# Tuning a minibinder against a YARHG domain-containing protein

Our target was a YARHG domain-containing protein from Bacteroidales.

Target sequence: MLFILIIIPKPLLPQATTVSLNDLMAIYSYDIARVKTILASKGFKLSYNGDKFGRVEFYQWYYGRTSHNAEAFMQRYISGDPGNDNWYDDGLEYIVYNPEEFQRLIRSCESIKMELLNSGQKEFTYEDSYIRDPGTFRIYQNDKYWIHFNAVQEADKMIYKVLVRNKPQ

Starting binder sequence: MDIWEELVEFIYKMFPGIREKFGAEELAKKLREELSKKGVEPDPDKPRSYYRVIAEANRIVRRLLAK

Predicted starting complex, target first:
Amino acid sequence: MLFILIIIPKPLLPQATTVSLNDLMAIYSYDIARVKTILASKGFKLSYNGDKFGRVEFYQWYYGRTSHNAEAFMQRYISGDPGNDNWYDDGLEYIVYNPEEFQRLIRSCESIKMELLNSGQKEFTYEDSYIRDPGTFRIYQNDKYWIHFNAVQEADKMIYKVLVRNKPQ
Amino acid sequence: MDIWEELVEFIYKMFPGIREKFGAEELAKKLREELSKKGVEPDPDKPRSYYRVIAEANRIVRRLLAK
């Protein structure tokens, strides 16, 4: 009996997830227990579970075989100012390496007619901006959220970042 | 524990393999150098800066592991 070894060629692009735009907004708005359930059903594994670094409580899930070889990261952060008892900030950052997944999420914003606030092709920095490296960005909004899309060139690959936050007041 | 030692412990939890390449002090120094090049630093007056440190450090470590 000849054993046939099926060699699956390494994909040219990173593996895509099934995360939708609606999933991102739900993951941002739901409590952590619900988020854990949703992400597990989509093949994500928990790596940071409310671990603190300085002023930030950090949650991270990864998609892939291991966290160091992950194809995507889902990250929630909660930060507060101990000297300001009412100041509270949180965000959801989704990091993907598959360009088609990134573009699908952008098209989803357009298909539901979110307003395009701003876009550009250069590094763009606000004081609290997450845009550091040369690349492109697009920022959409609806009545509740800003959604920032950043495509960042890093060495020999692209990193695609999607940030969901409450709109500034 | 200072913030850079705290960052290294945070990274070791996610990337245990980096411990074989960099001890804690060496990794702290490397991360601080690389983050400084990006203009990223923890700032007690800007709470979100700590998230920026975590996010950029994760990318730096992945590049170090790819080599």

Every structure and binding outcome here was predicted by a computer model, and none was measured in an experiment.

## 1. F10Y, R52D and N58Q

We began with F10Y, R52D and N58Q, a variant expected to be a weaker binder than its parent sequence, the starting design. Binder F10, on helix 1, had nestled among target Y48, D51, K52, F53 and F58. Tyrosine hydrogen-bonded to the target backbone there, but kept only the packing on Y48 and F53. On binder helix 4, D52 lost arginine's contact with target Y130, while Q58 gained a hydrogen bond to target Q60. Perhaps the new bonds could not repay the lost packing.

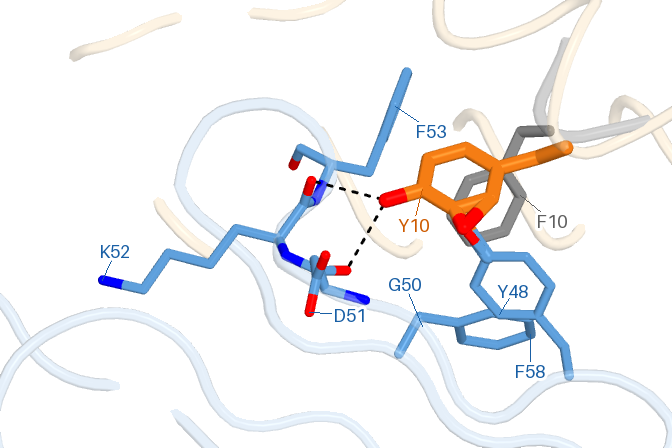
Binder F10Y beside target Y48, D51, K52 and F53, with the old side chain gray, the new one orange and target residues blue. Here and below, any dashes link polar atoms that lie close in one sampled model; some don't hold up in repeat predictions, and the text doesn't count them.

## 2. K46E and R59K

With K46E and R59K, the prediction was a much weaker binder. Binder loop position 46 only grazed the target, before and after. Binder K59 traded arginine's packing on target I159 for contact with E154 and a salt bridge to D133. Meanwhile, binder K38 lost its own bridge to D133, and binder R48 let go of target Y77. Those indirect losses may have mattered, and the parent sequence stayed.

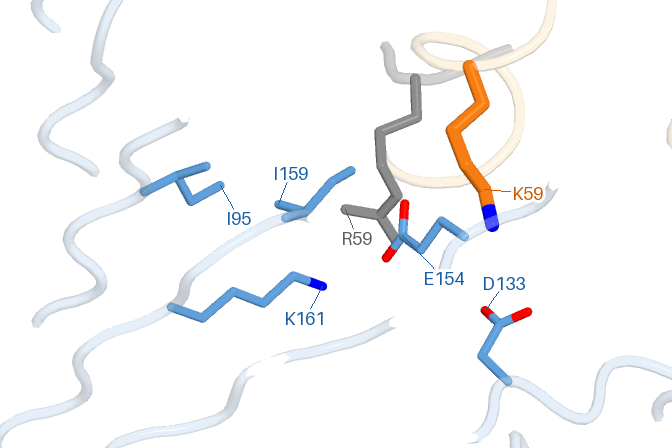
Binder R59K with target D133, E154, I159 and K161.

## 3. N58D and A66L

Next came N58D and A66L, together expected to make a stronger binder. Binder N58 had only brushed target Q60, whereas aspartate hydrogen-bonded to both Q60 and Y48 of the target and rested against that tyrosine. A carboxylate accepts hydrogen bonds through both oxygens, which plausibly suited these neighbouring donors. Binder position 66 had no lasting contact either way, although that did not rule out a contribution. Both mutations entered the parent sequence.

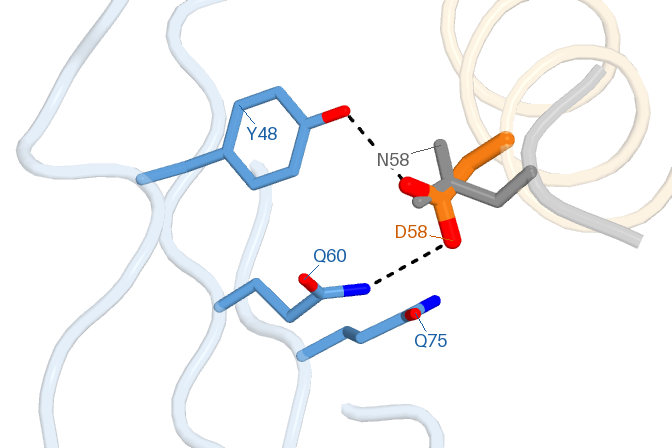
Binder N58D near target Y48, Q60 and Q75.

## 4. K13Y, F15V and R59V

The combination of K13Y, F15V and R59V was expected to be a much weaker binder, and it could not be placed reliably on the target. In the parent sequence, binder K13 had formed a salt bridge with target D51, binder R59 had bonded to target Y97 and E154, and binder F15 had skimmed target Y48. Removing both positive charges may have hurt, but we had no trustworthy new contacts to check that against.

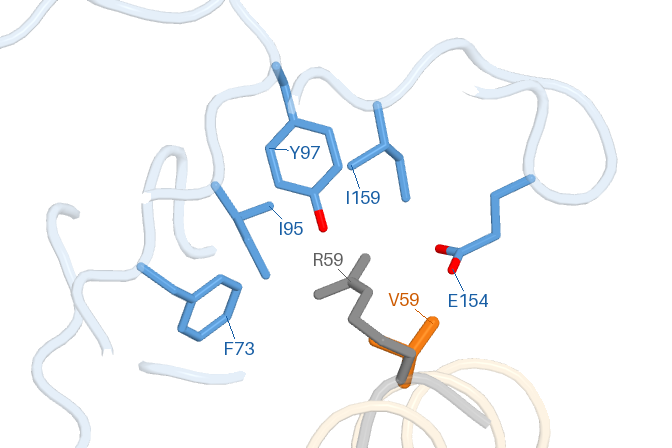
Binder R59V, laid onto the parent sequence's pose, near target F73, Y97 and E154.

## 5. E6Q and R52F

E6Q and R52F left predicted binding about the same. Binder Q6 still lay against target F53, but lacked glutamate's hydrogen bond to the backbone of target G54. Binder F52 kept the packing on target I131, giving up both a salt bridge to target E93 and an unfavorable approach to target K161. Losses and relief may have cancelled, and neither mutation was carried forward.

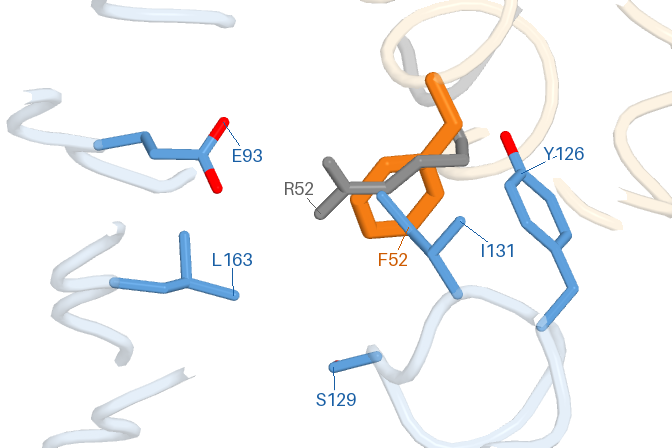
Binder R52F among target E93, Y126 and I131.

## 6. R48F, A55S and R63E

The variant with R48F, A55S and R63E was expected to be a stronger binder. Binder R48 had made salt bridges to target D89, E127 and D128, but sat near the positive target R165. Phenylalanine instead packed against target Y77, Y130 and L163, suggesting that this patch welcomed a nonpolar side chain.

Binder S55 hydrogen-bonded to target Q75, which alanine had scarcely reached. Binder E63 swapped a salt bridge with target E154 for one with target K157, though E154 remained uncomfortably close. We could not divide the credit, and all three joined the parent sequence.

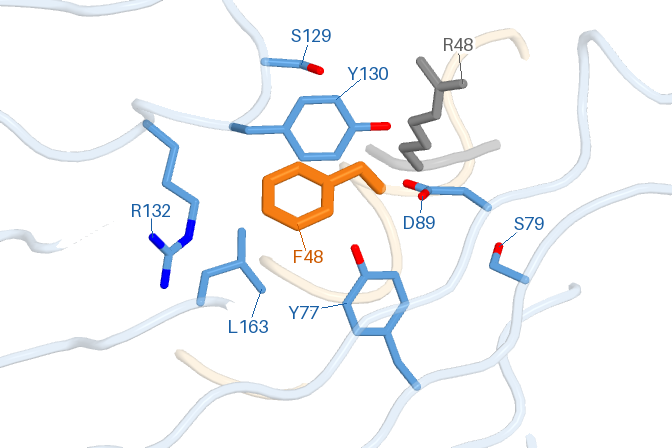
Binder R48F with target Y77, D89, Y130 and L163.

## 7. D45F and R59K

For D45F with R59K, we saw no clear change in predicted binding, so the parent sequence stood. Binder D45 had leaned on target W87, which phenylalanine hardly touched. Binder K59 gave up arginine's salt bridge to target E154 for packing on target F73 and a hydrogen bond to Q75. Notice that the same lysine had found quite different partners in variant 2, on another background.

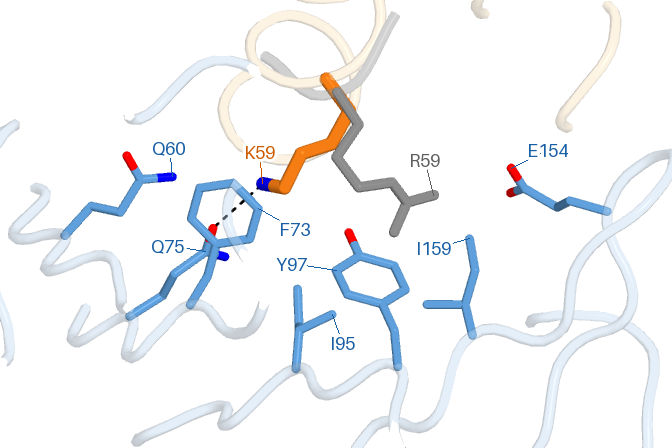
Binder R59K near target F73, Q75 and E154.

## 8. E6M and Y51I

Pairing E6M with Y51I gave what was expected to be a weaker binder. Binder Y51 had done two jobs, packing against target F58 and Y77 while hydrogen-bonding to Q75 and E93. Isoleucine, with no ring or hydroxyl, kept Y77 and met target D89 as the whole binder shifted. Binder M6 retained target F53 but lost the bond to G54. Since E6Q had shed that bond in a neutral variant, the tyrosine seemed the likelier cause.

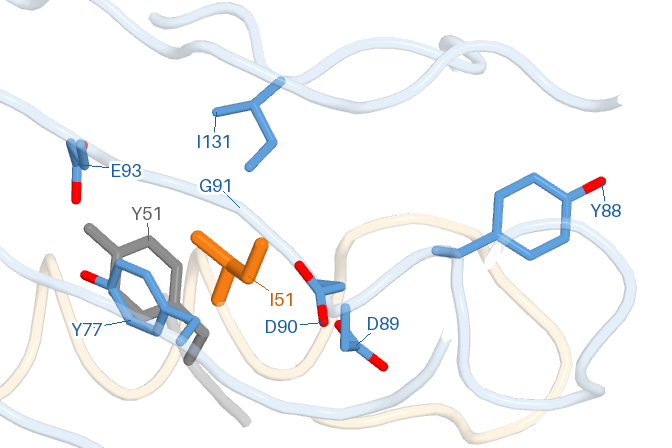
Binder Y51I beside target Y77, D89 and E93.

## 9. Y50F and R59T

What about Y50F and R59T? This variant was expected to be a weaker binder. Binder Y50 had rested on target G54 and V56, while phenylalanine lay along target F53, G54 and R55, its backbone bonding to D89. Binder T59 touched target E154 without arginine's salt bridge. The pose shifted, and binder F48 lost target Y77, so the cost may have come from rearranging the wider interface.

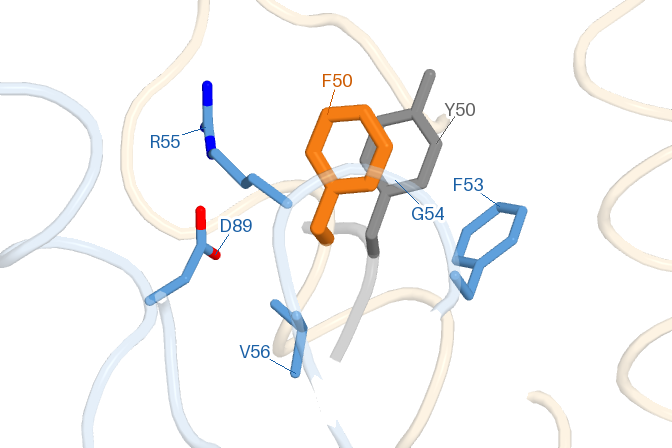
Binder Y50F with target F53, G54, R55, V56 and D89.

## 10. D45N and S55G

From D45N and S55G, the model predicted a weaker binder. Binder position 45 lost its contact with target W87, and position 55 its hydrogen bond to target Q75, with nothing gained in return. Glycine also tends to destabilize helices, which could have added a penalty within helix 4. The parent sequence was still variant 6.

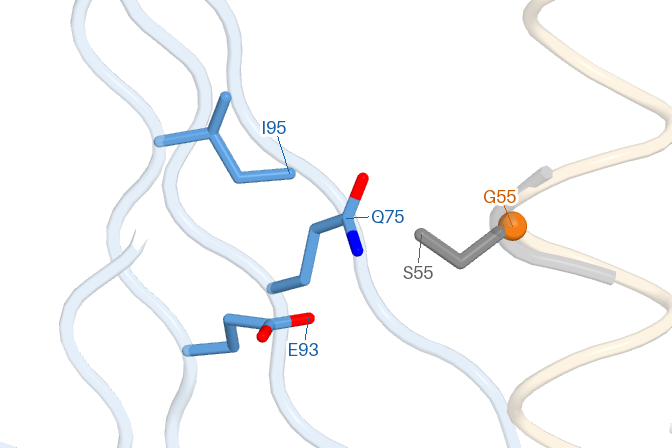
Binder S55G near target Q75, E93 and I95.

## 11. Y50L and R59A

Y50L and R59A were expected to yield a stronger binder. Where binder Y50 had touched target G54 and V56, leucine packed against F53 and V56, a plausible match of hydrophobic surfaces. Binder A59 made no lasting contact, shedding both the salt bridge to target E154 and the repulsion from K161. Elsewhere, binder K46 reached target S129, and binder F48 exchanged target Y130 for Y126. This became the parent sequence, with a charge at position 59 evidently dispensable.

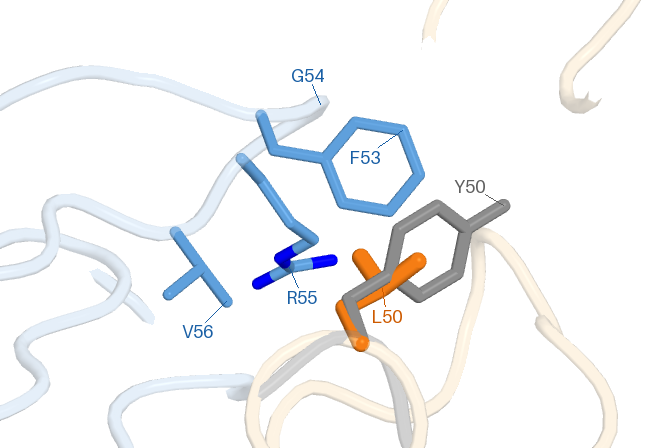
Binder Y50L beside target F53, G54, R55 and V56.

## 12. K13I and F48W

We then came to K13I and F48W, expected to make a weaker binder. Isoleucine erased binder K13's salt bridge with target D51. Binder W48 kept target Y77, S129 and L163 and reached R132, but lost Y126, I131 and R165. The larger ring may have fitted less well, though the missing salt bridge was an equally reasonable explanation.

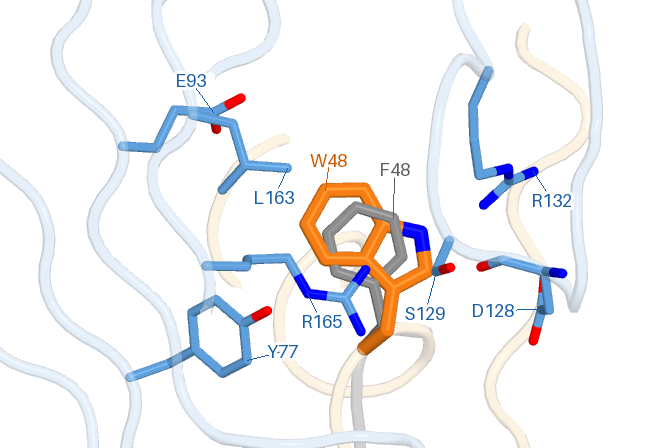
Binder F48W among target Y77, S129, R132 and L163.

## 13. F15H, F48L and V53A

With F15H, F48L and V53A, the variant was expected to bind about as well as the parent sequence. Binder L48 held on to target Y77, Y126, S129 and R165. Binder H15 lost only a glancing contact, and binder A53 drew back from target F53. New contacts from binder G39, V40 and S49 to target I131 and R132 may have compensated. None of these mutations was kept.

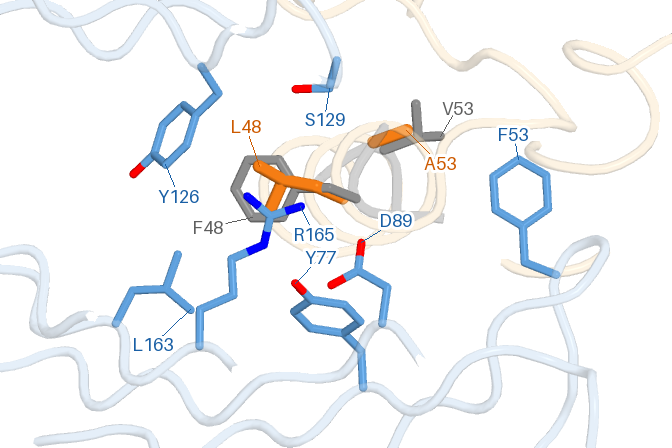
Binder F48L and V53A with target F53, Y77, Y126 and R165.

## 14. P44E and R62Q

P44E and R62Q made little difference to predicted binding and were not adopted. Binder position 44 stayed at the fringe of target R55. Binder Q62 preserved the hydrogen bond to target S67, lost the one to Q60 and picked up packing on H68. A neutral polar side chain apparently sufficed here.

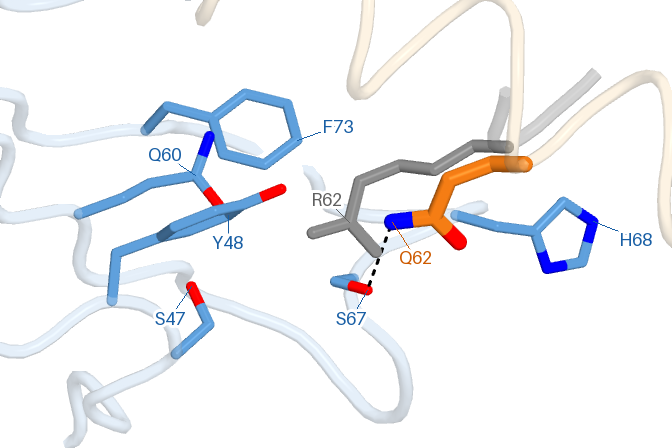
Binder R62Q near target Q60, S67 and H68.

## 15. E6I and S55E

The variant carrying E6I and S55E was expected to be a much weaker binder, with no dependable placement on the target. Binder E6 had bonded to the backbone of target G54, and binder S55 to target Q75. Without new contacts we could only speculate, but a long, negative glutamate at position 55 might have crowded the site and repelled nearby target E93.

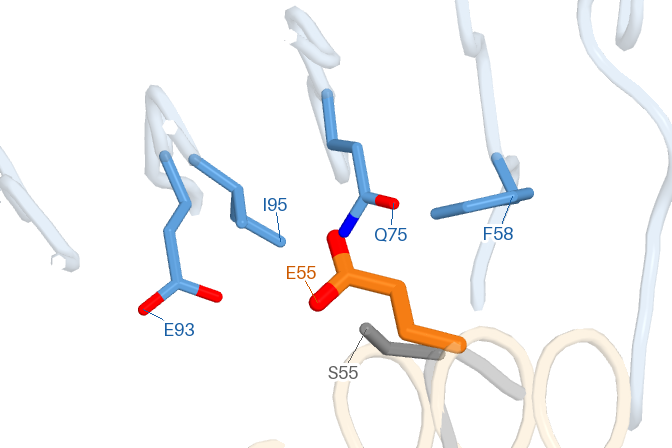
Binder S55E, laid onto the parent sequence's pose, beside target F58, Q75, E93 and I95.

## 16. L7S and F10L

For L7S and F10L, the expectation was a much weaker binder, and no reliable complex emerged. Binder L7 and F10 had both pressed against target F53, with F10 also covering target Y48, D51 and K52. Making one small and polar while removing the other's ring probably undermined that hydrophobic cluster, though we could not separate their effects.

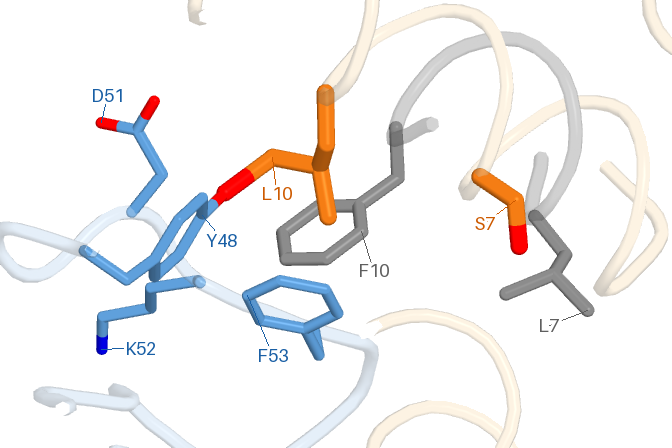
Binder F10L and L7S with target Y48, D51, K52 and F53.

## 17. F48E and D58H

F48E together with D58H was expected to give a weaker binder. Binder E48 formed a salt bridge with target R165, but surrendered all of phenylalanine's packing. Binder H58 kept the hydrogen bond to target Q60 and touched F73, while losing target Y48. An attractive charge pair seemed insufficient to offset those losses.

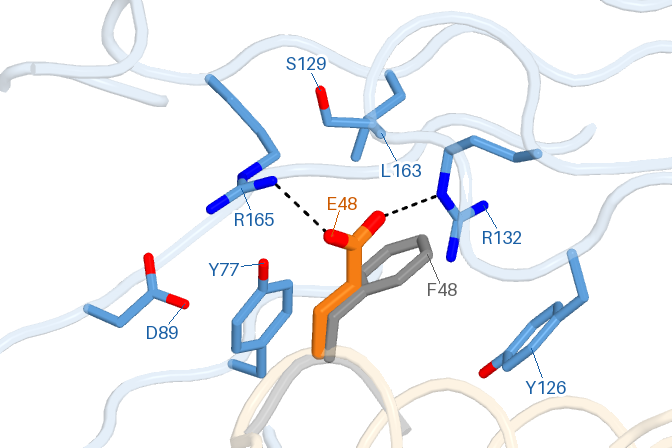
Binder F48E among target Y77, Y126, L163 and R165.

## 18. L7M, F10Y and D58N

L7M, F10Y and D58N produced a variant expected to be a much weaker binder. Binder M7 still touched target F53, and binder N58 kept aspartate's hydrogen bonds. Binder Y10 lost target Y48, and binder K46, F48 and I54 lost some packing. These modest changes did not readily explain so large a drop, and the parent sequence remained.

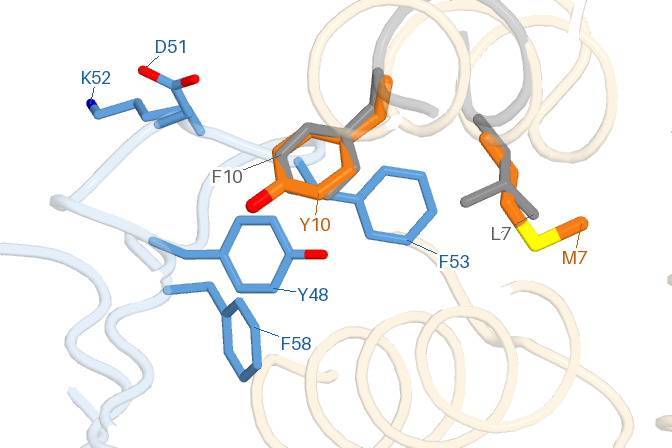
Binder F10Y and L7M near target Y48, D51, K52 and F53.

## The resulting design and what the target favored

The best design was variant 11, expected to be a much stronger binder than the start, with a confidently predicted interface. It carried R48F, Y50L, A55S, N58D, R59A, R63E and A66L, all on helix 4.

Final binder sequence: MDIWEELVEFIYKMFPGIREKFGAEELAKKLREELSKKGVEPDPDKPFSLYRVISEADAIVRELLLK

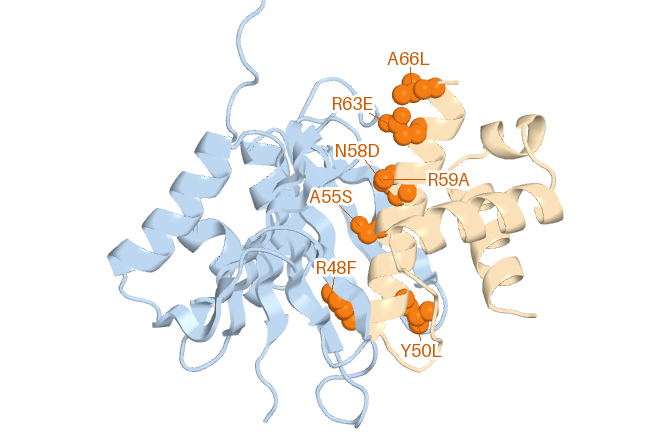
The whole final complex, with the target pale blue, the binder pale orange and side chains that differ from the start as orange spheres.

So what did this target want? Because mutations always came in groups, each preference was an inference. On binder helix 1, the predictions favored keeping the hydrophobic L7 and F10 around target F53, with binder K13 paired to target D51. Every variant that replaced one of those three was expected to be a weaker binder, even with the conservative F10Y.

On binder helix 4, they favored phenylalanine at position 48 for the patch around target Y77, with leucine tolerated. They also favored leucine at binder position 50 against target F53 and V56, and tyrosine at binder position 51 for both packing and hydrogen bonds. Further along, short polar side chains fared best: binder S55 facing target Q75, and binder D58 facing target Y48 and Q60. Binder positions 52, 59 and 62 could each do without arginine in at least one setting.

The predictions argued against tryptophan or glutamate at binder position 48, glycine or glutamate at 55, and giving up the tyrosine at 51. More broadly, they discouraged trading well-placed aromatic packing for an extra hydrogen bond or salt bridge.